Sequence changes in a minibinder against a lipocalin-like protein

The target is a lipocalin-like domain-containing protein from Flavobacteriaceae.

Target sequence: MKKIKMNYKMLLIIPFLGISCSSDDSNDSNISAEIFGKWKISSSKYGGNIENLDQCELLETFEFFENNKLDIKEYDQIGYNTNCTEVGSNTLLDYSVVNNVLTYTNPTGGYTGGEFTMKFYIRELSNQNLKLELFYEIDGYGQEGNVPASEIWISNWTKVN

Starting binder sequence: MSPLPFRLTKPQKEIKKELRKELLKEADRELEAVAGSEGSEERSEELKRRFDERFERELEEKLEEYRERRRRQ

Predicted starting complex, target first:
Amino acid sequence: MKKIKMNYKMLLIIPFLGISCSSDDSNDSNISAEIFGKWKISSSKYGGNIENLDQCELLETFEFFENNKLDIKEYDQIGYNTNCTEVGSNTLLDYSVVNNVLTYTNPTGGYTGGEFTMKFYIRELSNQNLKLELFYEIDGYGQEGNVPASEIWISNWTKVN
Amino acid sequence: MSPLPFRLTKPQKEIKKELRKELLKEADRELEAVAGSEGSEERSEELKRRFDERFERELEEKLEEYRERRRRQ
């Protein structure tokens, strides 16, 4: 059991401008600091169709930290009860952004306790808007890597302050 | 009271939503049938617990069927 507790919260205030400003010594991070922080889902499409997100799905958030850790909060209706219950243990997951591809992995959080991994193209990113297109996943027990067109999930997120 | 200790992918979530919708139709009818009768609170809680057990079992079956279909592609 990992003790999480990192002191975190320093974010530079400078929007890391653009782009990758070439360097400074950072390594290969070429997404701006705009992704750091907490995001809440606002809308999505699945297989090209607009989704009607239910009350539990609308509670989902990502929180990206500067230390390459990601917290995901996801909620679902479990059983007969209509209340939204947090599912999964998705704290401090490793994430990366390389060439506009966001990748994260939970090595034991997929169905049956196997790995789940998701890769997204970052299609939009600004101070207030993030658009992700899922194109690759590992689902814990044998789903292929690439996502077929009928299962492509495009999601829009807004920054939470 | 079956936790979902893991995330579901988007297709898995869609399967779960459809199954839950189907089973709720049956459960609501059963719960209406016992409403107002003697001991109705205890009977309702038992019916909800049986719903949860059936839902968990059938969800596992449907997710495995989906996995098998994807393996054959």

All structures and effects described here come from computational prediction, not measurement, and real binding may differ.

Variant 1 changes the starting binder, which serves as the reference, from K to Y at position 48 and R to E at position 70, both in helix 2. K48 rests against target Y80, while R70 touches target Q143 and P148 and forms a salt bridge with E151. Predicted binding is reduced. Y48 keeps the Y80 contact, but E70 puts a negative charge beside target E151. Trading attraction for repulsion is the likelier cause.

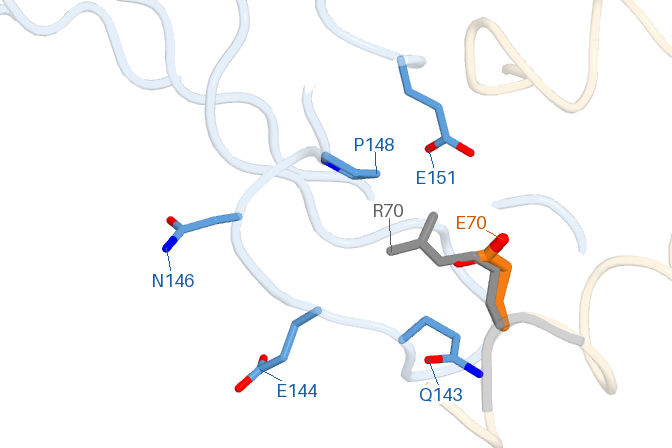
R to E at position 70 near target Q143, P148 and E151, with the old side chain gray, the new one orange and target residues blue. Here and below, any dashes link polar atoms that lie close in one sampled model; the discussion ignores those that don't recur across predictions.

Variant 2 has R to Q at position 20 and E to V at position 60. In helix 1, R20 hydrogen-bonds to target Q77 and the backbone of G79, Y80 and N81; binder E60, in helix 2, only grazes target Y111. Predicted binding is unchanged, and the reference stays. V60 is just as peripheral. Q20 bonds to the backbone of target Q77 and G79, so a neutral hydrogen-bond donor may suffice here.

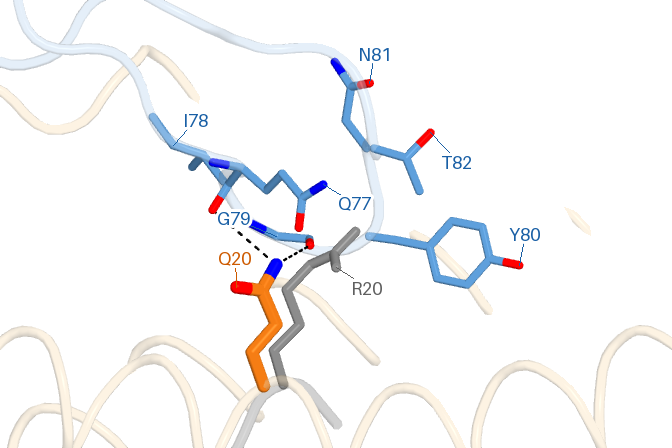
R to Q at position 20, beside target Q77, G79, Y80 and N81.

Variant 3 makes L to V at position 24 and L to K at position 31. Both helix 1 leucines lie against target Y80. In silico it matches the reference, which is retained. V24 holds the contact and K31 mostly lets go, while binder L47 joins in, perhaps keeping the ring adequately covered.

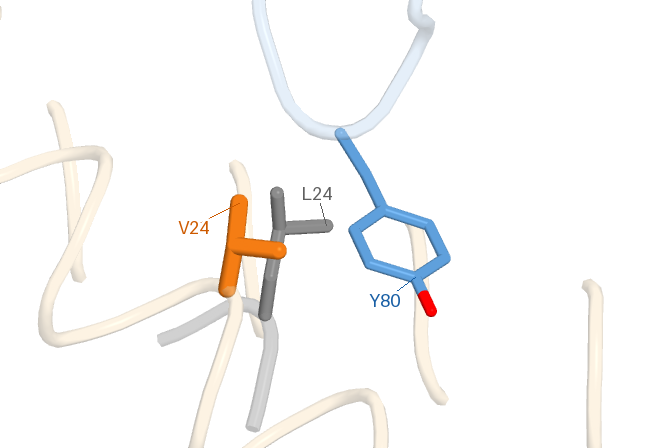
L to V at position 24, next to target Y80.

Variant 4 combines F to Q at position 6, in the binder's N-terminal loop, with L to V at position 63, in helix 2. Both old residues touch target Y111, and F6 also meets G110. Predicted binding holds level, so neither change is kept. Q6 still touches Y111, whereas V63 has no stable contact. Large hydrophobic side chains seem dispensable here.

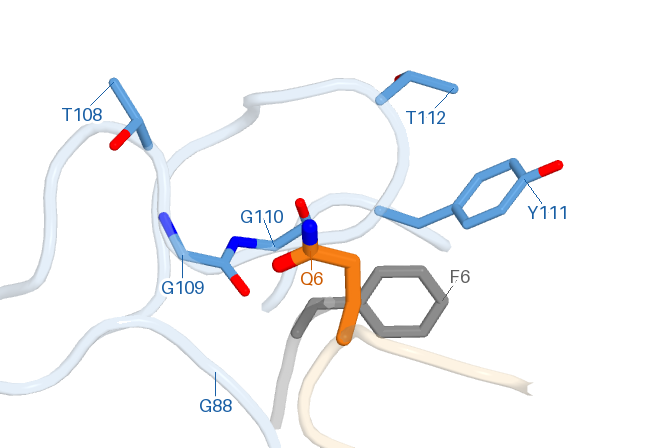
F to Q at position 6, by target G110 and Y111.

Variant 5 has R to V at position 20 and D to P at position 52. R20 bonds to the target's Q77–N81 loop, and D52, in helix 2, touches target G79 and bonds to the Y80 backbone. It underperforms in silico. Both new residues largely disengage, and binder A27 and L31 leave target Y80. Valine's side chain cannot hydrogen-bond and proline tends to distort helices, so either could loosen the hold on this loop.

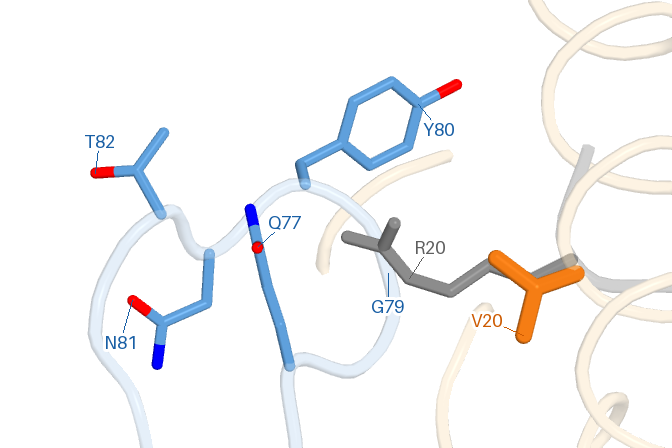
R to V at position 20, facing target Q77, G79, Y80 and N81.

Variant 6 makes R to E at position 7 and Y to R at position 66. Loop residue R7 forms salt bridges with target E60 and E74, touches I72 and F116, and bonds to Y104 and the G109 backbone. Y66, in helix 2, hydrogen-bonds to target E151. Predicted binding is improved, and this becomes the reference. R66 forms salt bridges with target E137 and E151. E7 keeps the F116 and G109 contacts and bonds to target N90, though it sits near the like-charged E74. The charge pairing at 66 plausibly drives the gain, but neither change is tested alone.

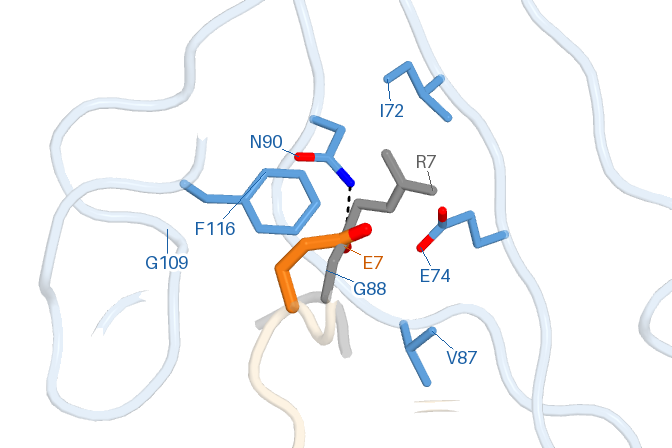
R to E at position 7, among target E74, N90, G109 and F116.

Variant 7 has K to R at position 16, F to M at position 51 and L to I at position 63. K16, in helix 1, pairs with target D76; in helix 2, F51 lies against target G79 and Y80, and L63 now just brushes Y141. The result is reduced predicted binding. R16 preserves the salt bridge, but M51 and I63 make no lasting contact. Since shortening 63 was tolerated earlier, the missing aromatic ring at 51 is the main suspect.

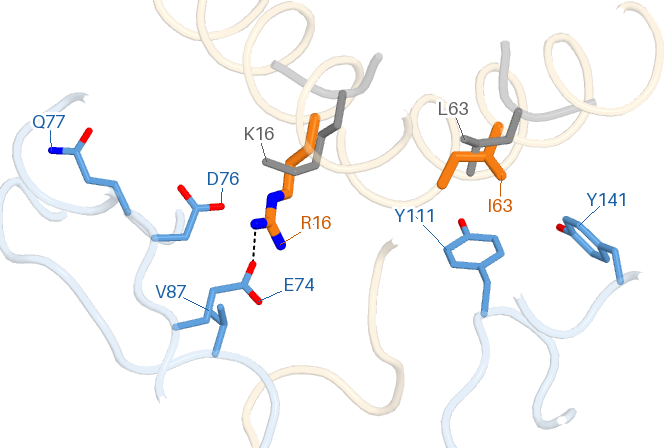
K to R at position 16 and L to I at position 63, with target D76, Y111 and Y141.

Variant 8 changes L to A at position 8, E to Q at position 14 and R to A at position 70. L8 skims target F116, and E14, in helix 1, touches target Y46 near the acidic E51 and E57. R70 now pairs with target E137 and D139 and bonds to nearby backbone. This variant underperforms the reference in silico. A8 stays marginal and Q14 gains a hydrogen bond to target E51, but A70 retains only a contact with Q143. Losing the positive charge at 70 probably outweighs any benefit at 14.

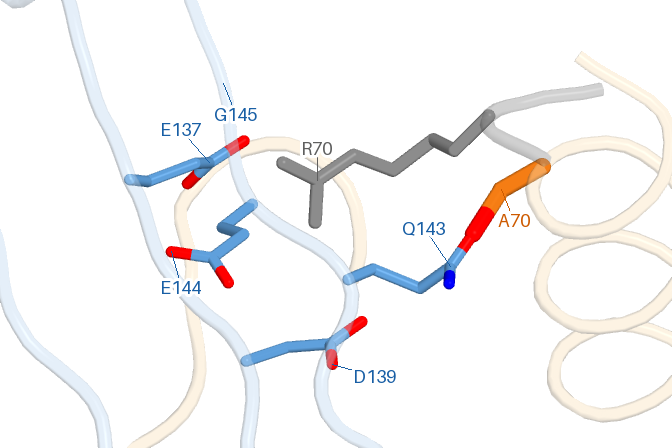
R to A at position 70, near target E137, D139 and Q143.

Variant 9 has T to K at position 9, K to H at position 10 and K to R at position 16. T9, just before helix 1, fits against target F116, M118 and D139 and bonds to E137. K10 lies along target Y46 and W153 and pairs with E51, while K16 pairs with D76. Predicted binding is sharply reduced. K9 and R16 form salt bridges with target E137 and D76, and H10 keeps the aromatic contacts but only hydrogen-bonds to E51. Binder E7 and K13 also lose polar contacts. The lost charge at 10 or the extra length at 9 may unsettle this segment.

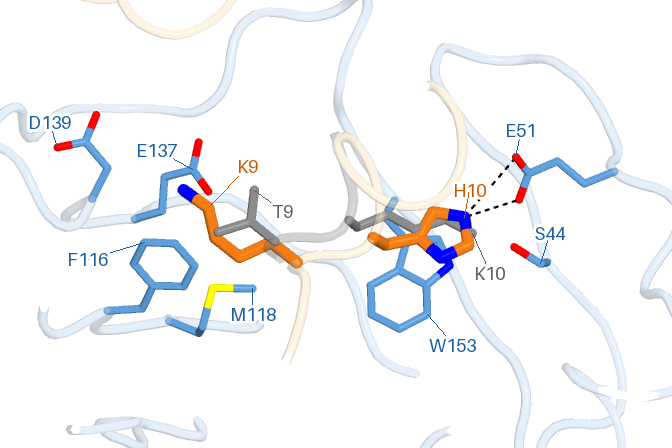
T to K at position 9 and K to H at position 10, with target E51, F116, E137 and W153.

Variant 10 repeats T to K at position 9 and K to H at position 10, adding E to R at position 7, where the glutamate contacts target N90, G109 and F116. Again the variant underperforms by a wide margin in silico. R7 regains its salt bridges with target E60 and E74, but K9 hardly reaches E137, H10 leaves W153, and binder E14 leaves Y46. The binder appears to sit differently, and the added positive charge does not rescue it.

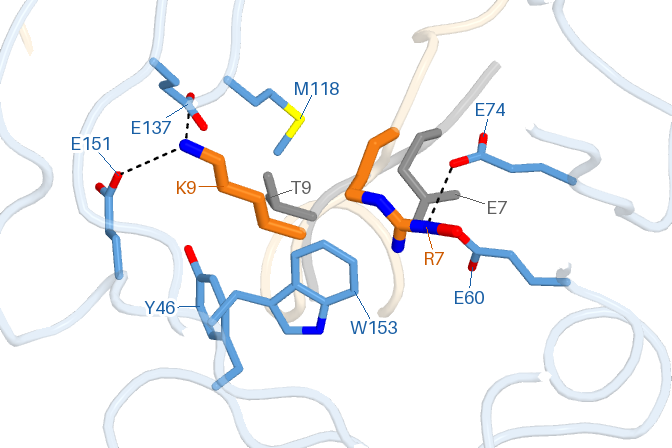
E to R at position 7 and T to K at position 9 near target E60, E74 and E137, with the old binder overlaid on the new pose.

Variant 11 makes K to Q at position 10 and Q to L at position 12. K10 spans target Y46, W153 and E51, and Q12, also in helix 1, bonds to the backbone of target D139. Predicted binding is greatly reduced. Q10 retains only Y46, and L12 touches target Y141 instead of D139. T9 is intact this time, which strengthens the case that the lysine matters, although the lost bond at 12 may contribute.

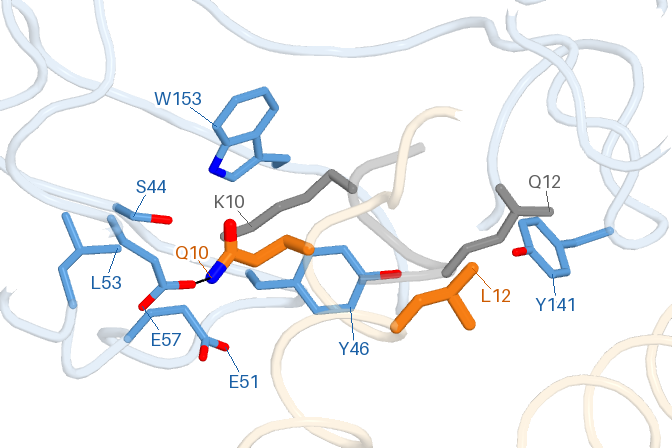
K to Q at position 10 and Q to L at position 12, with target Y46, E51, Y141 and W153.

Variant 12 revisits those same contacts with K to H at position 10 and Q to M at position 12. It underperforms in silico, though less severely than variant 11. H10 touches both target Y46 and W153 and hydrogen-bonds to E51, while M12 rests on D139 and Y141. Histidine may replace some of the lysine's packing, but being mostly neutral, it is a poor substitute for its charge.

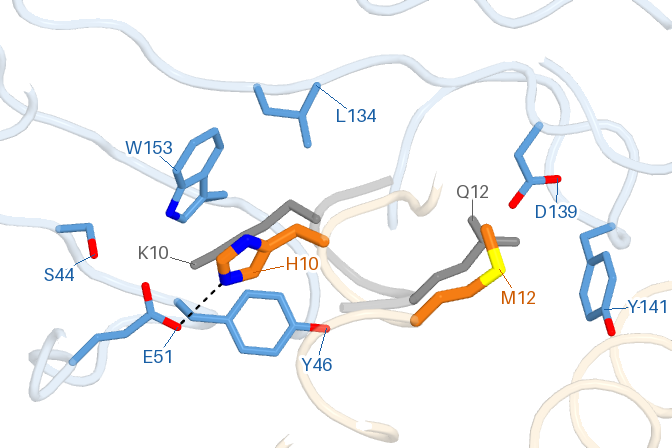
K to H at position 10 and Q to M at position 12, with target Y46, E51, D139 and W153.

Variant 13 has L to K at position 8 and R to F at position 71, near the end of helix 2. The old residues make only glancing contact with target F116 and Q143, respectively. Predicted binding is unchanged, leaving variant 6 as the reference. The K8 backbone bonds to target E74, and F71 spreads over E137, D139, Q143 and E144. Lost contacts at binder E7 and T9 may offset these additions.

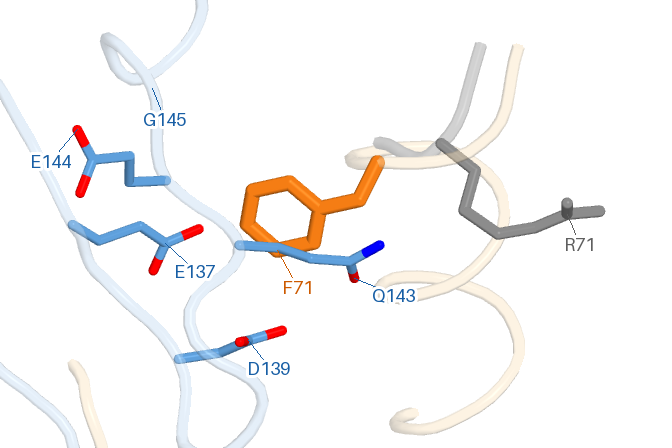
R to F at position 71, against target E137, D139, Q143 and E144.

Variant 14 makes E to R at position 7 and R to E at position 66. E7 contacts target N90, G109 and F116, and R66 pairs with target E137 and E151. Here predicted binding is reduced. R7 recovers its original contacts, but E66 finds no stable partner. An acid at 66 likely suits this acidic patch poorly, which fits the proposed role of R66.

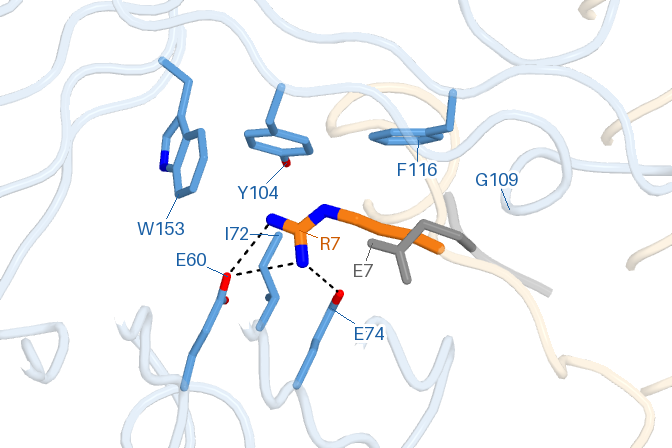
E to R at position 7, among target E60, E74, Y104 and F116.

Variant 15 has P to L at position 5, E to H at position 7 and E to R at position 68. Neither loop residue P5 nor helix 2 residue E68 has a stable target contact, while E7 bonds to target N90 close to E74. It outperforms the reference in silico and replaces it. L5 leans on target I78 and makes a backbone hydrogen bond with G88, possibly using the amide hydrogen that proline lacks. H7 touches target I72 and F116 and bonds to E74 and N90, removing the charge conflict. R68 makes no steady contact. The loop changes offer the readiest explanation, though their shares are unknown.

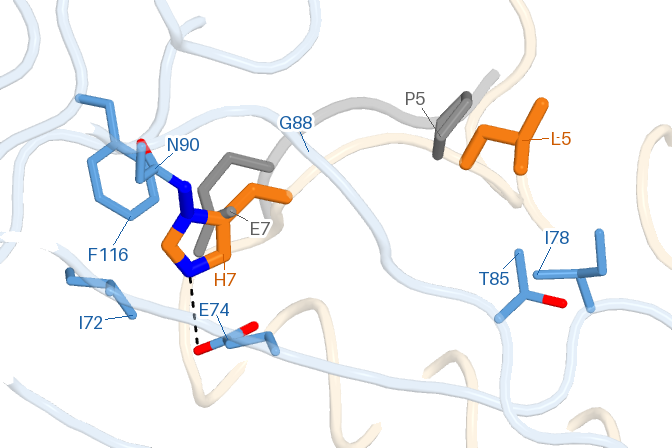
E to H at position 7 and P to L at position 5, with target E74, I78, G88 and N90.

Variant 16 changes P to Q at position 11 and E to V at position 14, both in helix 1. P11 touches target L134, E137 and E151, and E14 touches Y46 beside the like-charged E51 and E57. Predicted binding is improved, and both changes are carried forward. Q11 keeps the E151 contact and bonds through its backbone to target E137, as binder K10 now does too. V14 stays against Y46 without the negative charge. The new backbone bonds and reduced repulsion may both help.

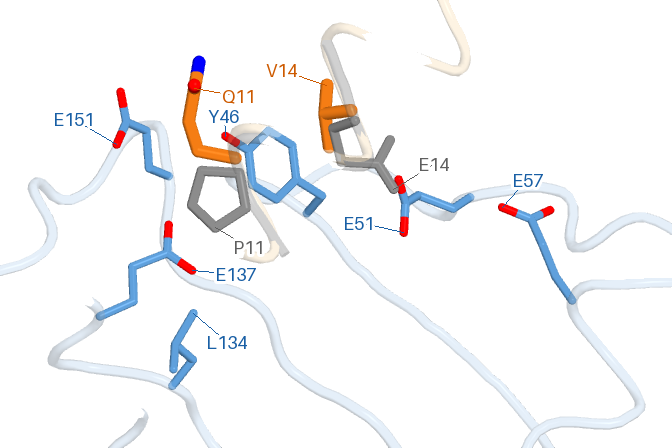
P to Q at position 11 and E to V at position 14, with target Y46, E51, E57 and E137.

Variant 17 has M to Q at position 1 and R to K at position 70. M1 brushes target Y111, and R70 now touches target Q143 and bonds to the E144 backbone. Predicted binding is unchanged, so the reference stands. Both replacements reproduce the old contacts, suggesting that either long basic residue serves at 70.

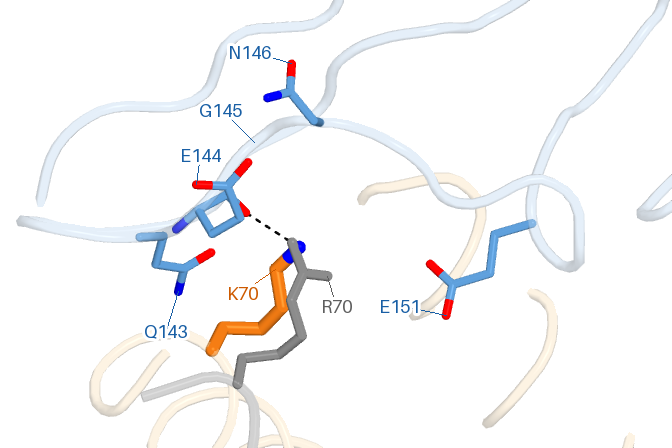
R to K at position 70, beside target Q143 and E144.

The best design is variant 16, which far outperforms the starting binder in silico and has a confidently predicted interface. It carries L5, H7, Q11, V14, R66 and R68.

Final binder sequence: MSPLLFHLTKQQKVIKKELRKELLKEADRELEAVAGSEGSEERSEELKRRFDERFERELEEKLEERRRRRRRQ

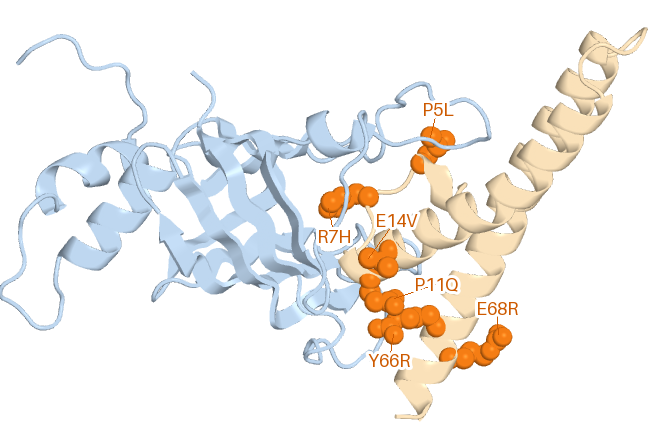
The final complex, with the target pale blue, the binder pale orange and side chains that differ from the start as orange spheres.

The predictions favor well-placed positive charge against this acidic target, though every variant combines changes, so individual roles are inferred. The strongest case is binder K10, lying along target Y46 and W153 and pairing with E51; every variant replacing it underperforms. Binder K13, K16 and K17 meet target E74, D76 and E57. Arginine is favored at 66, opposite target E151, and arginine or lysine at 70, by target Q143 and E144.

Near the binder's N-terminus, the predictions favor leucine at 5 against target I78, histidine at 7 between target E74 and F116, and compact threonine at 9. Glutamine at 11 and 12 suits the target's E137–D139 strand, and valine at 14 suits Y46. Around target Y80, they favor a hydrogen-bond donor at binder position 20, phenylalanine at 51 and aspartate at 52, with more freedom at 24 and 31. The changes to avoid are acids at 66 or 70, replacement of K10, lysine at 9, proline within helix 2, and nonpolar substitutions that remove the hydrogen bonds at 12 or 20.